Scientist: What is the target, and where does the binder sit on it?

Colleague: It is a MaoC-like domain-containing protein from Chloroflexota. The site is a stretch of beta strands and their neighbouring loops. All structures and outcomes here are computer predictions, with nothing measured in a lab.

Scientist: The target sequence is: MAAWADDVYVGKYLGRHEYVADAEMIARYIEATRDANPWYTGPSPLGGPVAPALLLHSEQYAFRLRDWYLPNLYGNLHIRQEWELFRAVPVGTRLWTHGMVVDRYVRKDRDVVVLEFCVFNGEDVMVARGRCHQSFLLDVPEGREVVGRDQGARRSARREEPADEPLEVLEPVRKVADLELCMAFSGPKRNYHNDPEEARKLGFPDVVVQGTLSTVFISEMLTNRFGLGWLAGGRMSLNLVNVLWGGEAVTARGVIRAVTPEGRRRRAHLDVWTEKDDGTKTIAGTASALLA

The starting minibinder, 77 residues long, is: MKRRKYDIDDFIEFFDEFAKEYDDPERALELAVGKFLKKGGSIDDAEEVEKLREFLEDKGLSEYFLFFYAFLAYSGR

Computed backbone of the complex, before any changes:
């Protein structure tokens, strides 16, 4: 038990996975996210259809869990997700994803494992790079609750002052994470992300919406505003700060704070977040994209 | 001026040290990459890239070139 936890080390290669970003995979993404951007099934600036930026939104789980997911842990939390998007991906493209453990550290009473996955096309060009920060509670202090519903209250009680007027407020993206959507996104295998019975077996009061779903809503918002400037130039760094429960609504929001030159183009820099109807943030972070 | 970011020569030195301890060259490669990343190393220019390619080929690890280069060039900052 403890010995194989010591075998999760920085530099560990996790292997590779191959995909074809074909029309069937794209159709499943559309169903699982309710993102009907016409570029995914019809004409795009690339001519034919293009894959969504976060097609591989949960790639960490394609790698063998024993190689990176620490054993005998409680209160496992996906705490941070990062993406760099280098090249838009035409539908039909063959993709390879390579994974590696790129960091591991202890913060408070948690062991954090950071995975990086690099996505290549058939010409060995990197089209995207993602990082997943997963934390594990190695020792459960006597009487400590693992995950509670009130985590958002601590952040909402803190006041942030002041922020300058944004240069632009983006059109938001609102979704309801009902059980049908949760099953489409995190299924077909029943688990605590899509089945109330499975969630209750683990002591959760409701289905825990998989955190990467909300990152996809942020990507949808950014695709709507920036198009190719997101798909082939986007960057984001997101902290997952509160649980979204099954059946709750969540809204992706973003504001442009600054614009800087980048060669002959310009880069918009944003604050981005997802929030529940009561204002509780579930994700908070930053993004940037190229302007036309 | 002695304080610079770790470069390709440092990476090779890390590999050689781990290769003394481990018979498995893939494990030595992984550990060298890990140490290099933790120290903020990077491989920045064409001469370094070519040296990495030659080094991996010499060790029978050429299949790892593309993705280790990706990690060493993009993650070492």
């Amino acid at each position: 038990m403890a010995a194989w936890a010591d075998d999760v080390y920085v530099g560990k290669y996790l292997g590779r996975h191959e995909y074809v970003a074909d029309a069937e995979m794209i159709a499943r993404y559309i169903e699982a996210t309710r993102d009907a951007n016409p570029w995914y099934t019809g004409p795009s600036p690339l001519g034919g259809p293009v894959a969504p930026a976060l097609l591989l939104h949960s790639e960490q789980y394609a790698f063998r869990l024993r190689d990176w997911y620490l054993p005998n842990l409680y209160g496992n939390l996906h705490i941070r997700q990062e993406w760099e998007l280098f090249r838009a991906v035409p539908v039909g493209t063959r993709l390879w994803t390579h994974g590696m453990v790129v960091d591991r550290y202890v913060r408070k009473d948690r062991d954090v494992v950071v995975l990086e996955f690099c996505v290549f096309n058939g010409e060995d060009v990197m089209v995207a790079r993602g990082r997943c920060h997963q934390s594990f509670l190695l020792d459960v202090p006597e009487g400590r609750e693992v995950v509670g519903r009130d985590q958002g209250a601590r952040r909402s009680a803190r006041r942030e002052e002041p922020a300058d007027e944004p240069l632009e407020v983006l059109e938001p993206v609102r979704k309801v994470a009902d059980l049908e959507l949760c099953m489409a996104f995190s299924g077909p295998k029943r688990n605590y992300h899509n089945d109330p019975e499975e969630a209750r077996k683990l002591g959760f009061p409701d289905v825990v919406v998989q955190g990467t779903l909300s990152t996809v809503f942020i990507s949808e918002m950014l695709t709507n505003r920036f198009g190719l400037g997101w798909l082939a130039g986007g960057r984001m760094s997101l902290n997952l700060v509160n649980v979204l429960w099954g059946g709750e609504a969540v809204t992706a929001r973003g504001v442009i704070r600054a614009v800087t030159p980048e060669g002959r183009r310009r880069r918009a820099h944003l604050d981005v977040w997802t929030e529940k109807d009561d204002g509780t943030k579930t994700i908070a972070g930053t993004a940037s994209a190229l302007l036309a | 001026m002695k304080r610079r970011k770790y470069d390709i020569d440092d990476f090779i030195e890390f590999f050689d040290e781990f290769a003394k301890e481990y018979d498995d060259p893939e494990r030595a490669l992984e550990l060298a990459v890990g140490k290099f990343l933790k120290k903020g190393g990077s491989i920045d220019d064409a001469e370094e890239v070519e040296k990495l390619r030659e080094f991996l080929e010499d060790k029978g690890l050429s299949e790892y070139f593309l993705f280790f280069y990706a990690f060493l060039a993009y993650s070492g900052r």

How does the replacement E30W in the binder fare?

Colleague: E30, on binder helix 2, lies against the target's Y9, G11, K12 and Y13, hydrogen bonding to Y9 and the backbone of Y13. With tryptophan, the modelled interaction gets weaker, so the starting design stays. No reliable pose emerges, but the large indole may be hard to accommodate here.

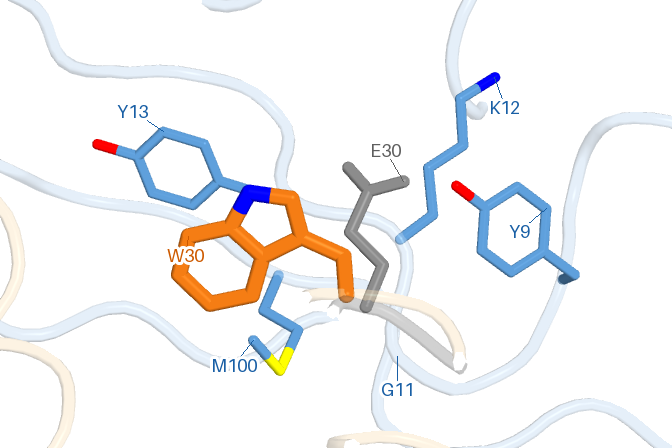
E30W is shown with the old side chain in gray, the new one in orange, and target residues Y9, G11, K12, Y13 and M100 in blue. The close-ups each come from a single predicted structure, whose polar contacts are dashed; the discussion ignores those that don't recur across predictions.

Scientist: What about R27K, on the same helix?

Colleague: R27 forms a salt bridge with target D7 and rests on target Y9. The modelled interaction gets stronger, making this the best design so far. Lysine trades those contacts for a hydrogen bond to Y9, which its shorter side chain may be better placed to make.

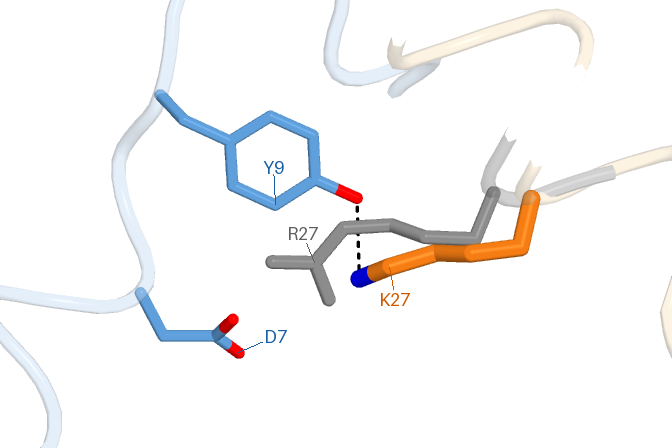
R27K is shown with target D7 and Y9.

Scientist: With K27 kept, what do G34F, K38H and F71H do together?

Colleague: On helix 2, G34 grazes target V10 and G11, while K38 touches V10, forms a salt bridge with D103 and hydrogen bonds to the R104 backbone. F71, on binder helix 4, covers target H98, G99, M100, E116 and C118. This variant's modelled interaction is much weaker, and its placement is uncertain. Crowding at 34, a lost charge at 38 or added polarity at 71 could each contribute.

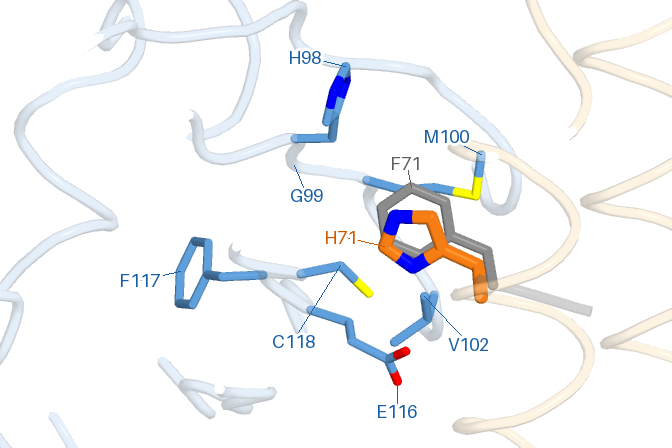
F71H is laid onto the earlier design's pose, near target H98, M100, E116 and C118.

Scientist: And F71L alone?

Colleague: This removes the same ring from the target strands around M100 and C118. The modelled interaction strengthens, and L71 is carried forward. Leucine touches just M100 and E116, while binder F67 gains contacts with target G99, M100 and C118. The smaller hydrophobic side chain probably lets its neighbour settle against the strands.

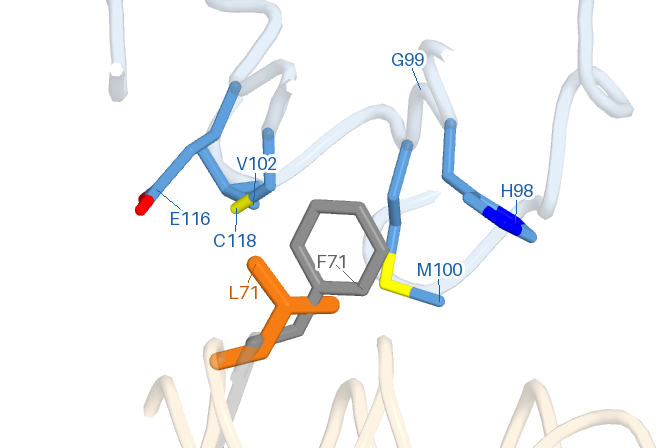
F71L appears among target H98, G99, M100, V102, E116 and C118.

Scientist: What happens with F68Y?

Colleague: F68, on helix 4, leans on target Y13 and M100. Adding the hydroxyl weakens the modelled interaction relative to the best design so far. Tyrosine keeps M100 but loses Y13, and binder F67 comes away from target F120. A wholly nonpolar ring seems to suit this spot better.

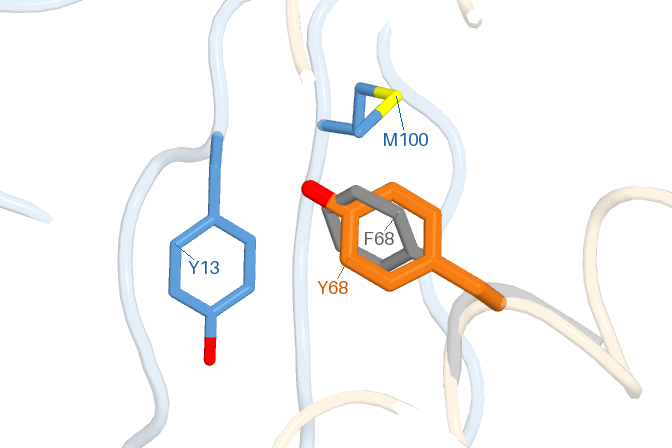
F68Y is drawn beside target Y13 and M100.

Scientist: How about V33T, L37I and S75H in one variant?

Colleague: On helix 2, V33 touches target M100 and L37 touches target V102. S75, in a binder loop, has no lasting contact. The modelled interaction gets stronger, and all three are kept. T33 still meets M100, I37 only brushes M100 and V102, and H75 hydrogen bonds to target R131. That bond may help, though this variant cannot separate the three effects.

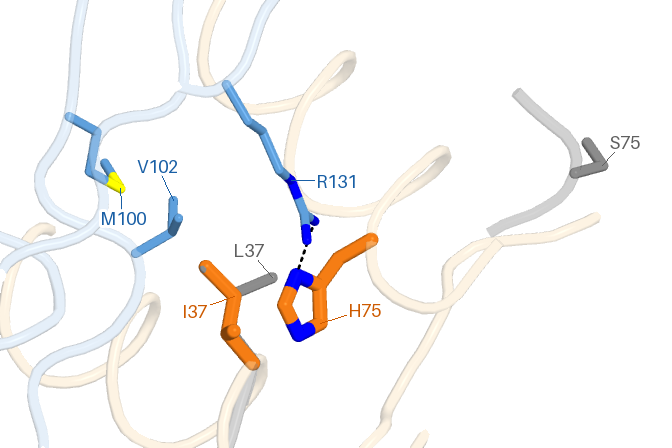
S75H and L37I are shown with target M100, V102 and R131, the old binder laid onto the new pose.

Scientist: What comes of K38W, L71H and G76Q?

Colleague: K38 now rests on target V10, L71 meets target M100 and E116, and the loop residue G76 just reaches target R131. The modelled interaction becomes far weaker, leaving no dependable pose. Both variants with histidine at 71 fare badly, which hints that a polar ring is unwelcome, but each includes other replacements.

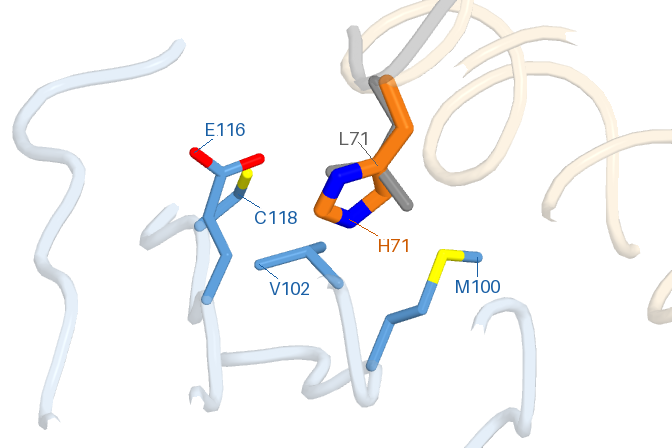
L71H is shown with target M100, V102, E116 and C118.

Scientist: And F67M with F68Q and Y74W?

Colleague: F67 spreads across target Y13, H98, G99, M100 and C118, sharing Y13 and M100 with binder F68. Y74, in the binder loop, touches target M126 and R129, and its backbone hydrogen bonds to R129. Together these replacements greatly weaken the modelled interaction. The new contacts are uncertain, but removing adjacent aromatic rings plausibly strips away much of the hydrophobic contact surface.

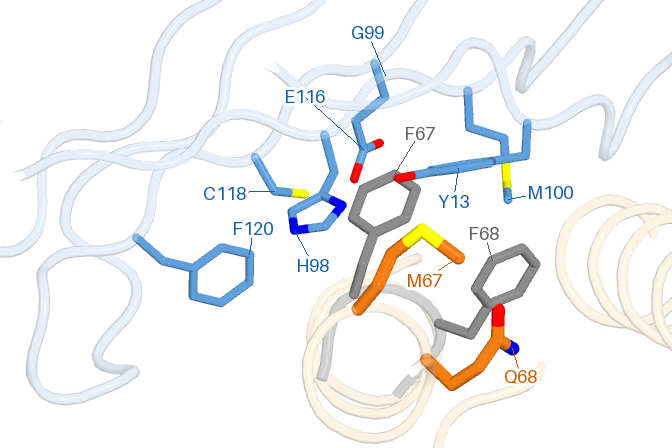
F67M and F68Q appear with target residues including Y13, H98, M100 and C118.

Scientist: What do K38R, L66I and F67T give?

Colleague: K38 touches target V10, L66 on helix 4 sits against target F120 and D124, and F67 covers the patch just described. The result is a much weaker modelled interaction, without a trustworthy pose. Small, polar threonine may be a poor substitute for the ring, although the other replacements could share the blame.

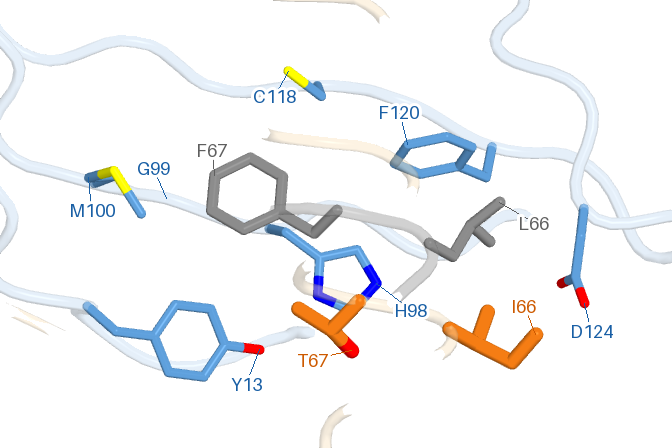
F67T and L66I are drawn with target residues including Y13, H98, M100, F120 and D124.

Scientist: What about F67W by itself?

Colleague: The phenylalanine reaches from target Y13 and H98 across to G99, M100 and C118. With tryptophan, the modelled interaction weakens sharply. The new ring retains only Y13 and H98, although binder A70 picks up target C118 and F120. Indole is probably too bulky to lie where the phenyl ring does.

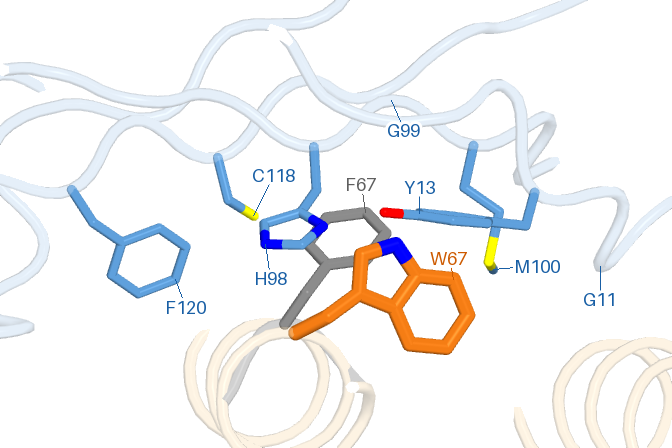
F67W is shown among target residues including Y13, H98, G99, M100 and C118.

Scientist: How does L66P do?

Colleague: L66 contacts target F120 and D124. The modelled interaction gets weaker, so leucine stays for now. Proline keeps both partners, and contacts shift elsewhere, with binder K27 no longer resting against target Y9. Proline lacks a backbone amide hydrogen and may disturb helix 4, but the local contacts do not explain the decline.

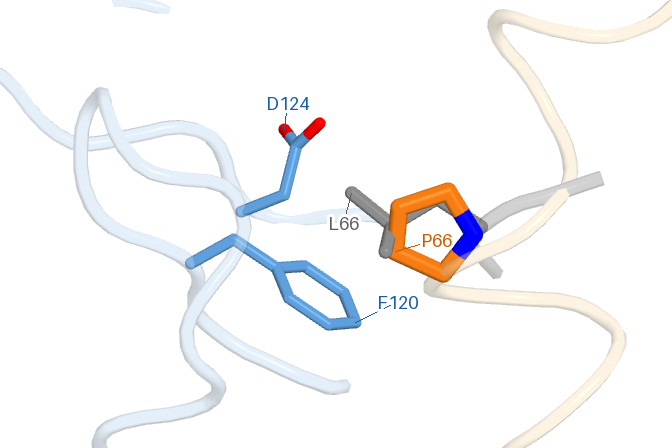
L66P appears beside target F120 and D124.

Scientist: Back on helix 2, what does E30Y do?

Colleague: E30 still lies along target Y9, G11, K12 and Y13, with its hydrogen bonds intact. The modelled interaction is about unchanged, and the best design so far keeps glutamate. Tyrosine touches only Y13, so those bonds appear replaceable. That suggests tryptophan's earlier trouble has more to do with size or shape than with losing glutamate.

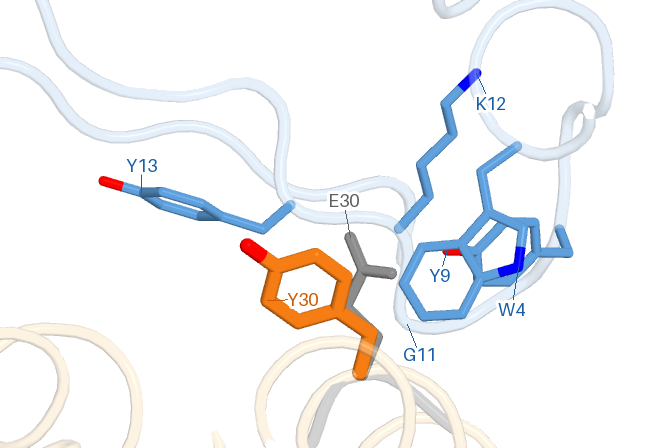
E30Y is shown with target W4, Y9, G11, K12 and Y13.

Scientist: And L71Y?

Colleague: L71 sits against target M100 and E116. Tyrosine makes the modelled interaction far weaker. It touches G99, M100, V102, E116 and C118 and hydrogen bonds to the target backbone at H98, M100 and E116, yet binder F67 loses G99, M100 and C118. As with phenylalanine at 71, a large ring seems to compete with F67, so extra contacts at one position can cost the interface overall.

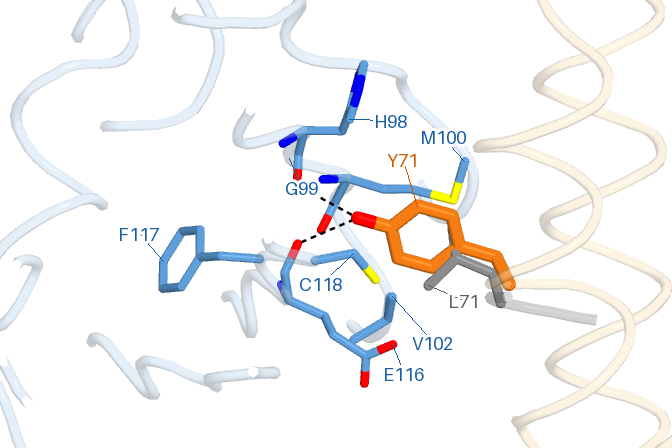
L71Y is drawn with target residues including H98, G99, M100, E116 and C118.

Scientist: What happens with E26V, L31H and L66T?

Colleague: On helix 2, E26 has no consistent target contact and L31 rests on target Y9. On helix 4, L66 meets target F120 and D124. The modelled interaction gets stronger, and this becomes the best design so far. V26 still has no steady partner, while H31 and T66 keep their predecessors' partners. Binder Y74 gains target R131, and K27 stops leaning on Y9. More polar side chains may suit these spots, but the contacts reveal no clear cause or responsible replacement.

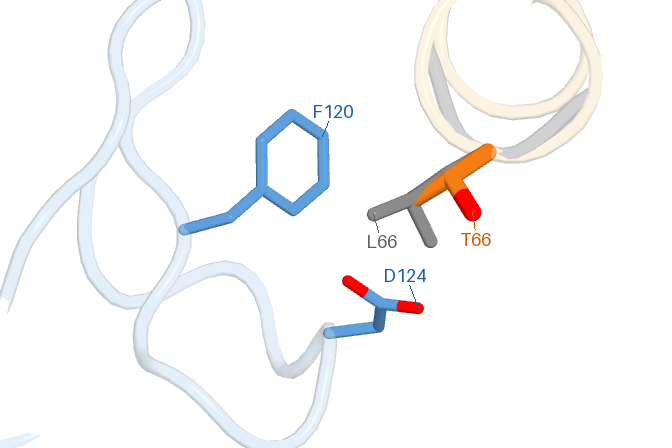
L66T is shown next to target F120 and D124.

Scientist: From that design, what does F68D do?

Colleague: F68 still bridges target Y13 and M100. The modelled interaction is much weaker with aspartate, which makes no stable target contact. A short, charged side chain presumably cannot cover these hydrophobic surfaces. This fits the milder loss with tyrosine, which at least keeps a ring.

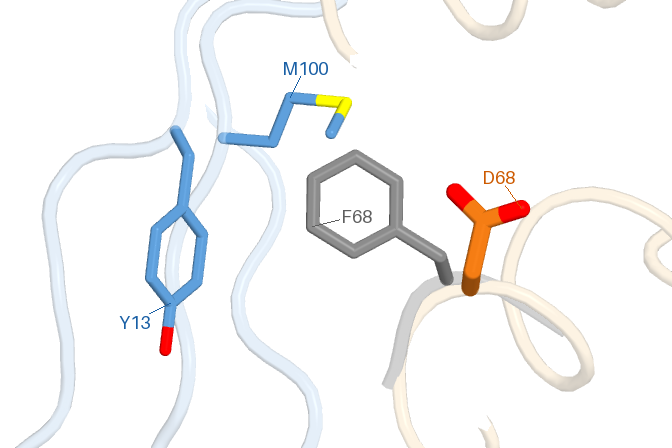
F68D appears with target Y13 and M100.

Scientist: And T33V, which restores the starting residue?

Colleague: T33 lies against target M100. Returning to valine weakens the modelled interaction greatly. Valine also touches M100, while binder Y74 shifts from target R131 to M126 and binder H75 gains target V102. This isolates threonine as important in this design. The two side chains are similar in size, so the hydroxyl probably matters, though the contacts do not show how.

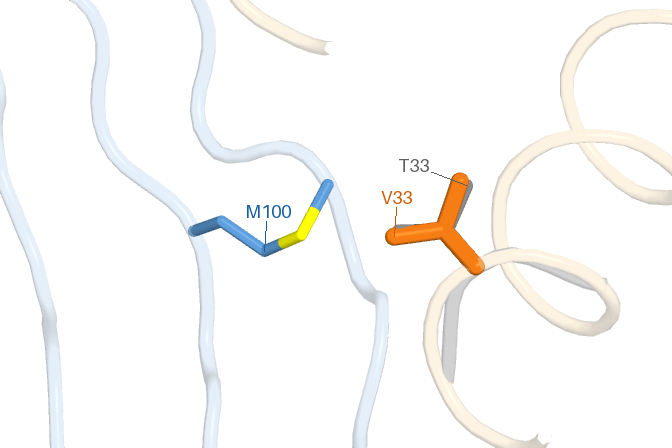
T33V is drawn beside target M100.

Scientist: Which design is best overall?

Colleague: It carries E26V, R27K, L31H, V33T, L37I, L66T, F71L and S75H. Its modelled interaction is far stronger than the starting design's, and its interface is predicted with confidence.

Its sequence is: MKRRKYDIDDFIEFFDEFAKEYDDPVKALEHATGKFIKKGGSIDDAEEVEKLREFLEDKGLSEYFTFFYALLAYHGR

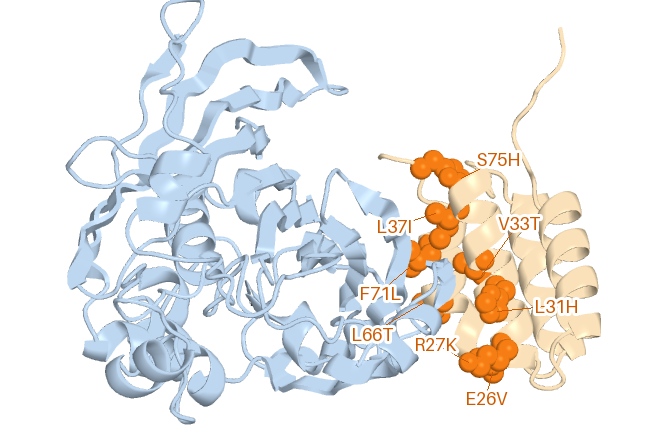
The whole final complex shows the target in pale blue, the binder in pale orange, and side chains that differ from the start as orange spheres.

Scientist: So what does this target want from a binder?

Colleague: The predictions favor a hydrophobic centre on helix 4. That means phenylalanine at 67 across the target's Y13, H98, G99, M100, C118 and F120, another phenylalanine at 68 against Y13 and M100, and a leucine at 71 that leaves room for F67. On helix 2, they favor threonine over valine at 33, beside target M100, and lysine over arginine at 27, hydrogen bonded to target Y9. Position 30 accepts glutamate or tyrosine.

Around that centre, binder H31 meets target Y9, T66 meets target F120 and D124, and Y74 meets target E84, R129 and R131, though their individual contributions are unresolved. The predictions argue against tryptophan at 30 or 67, proline at 66, a hydroxyl or negative charge at 68, and a large ring at 71 that takes over the surface F67 covers.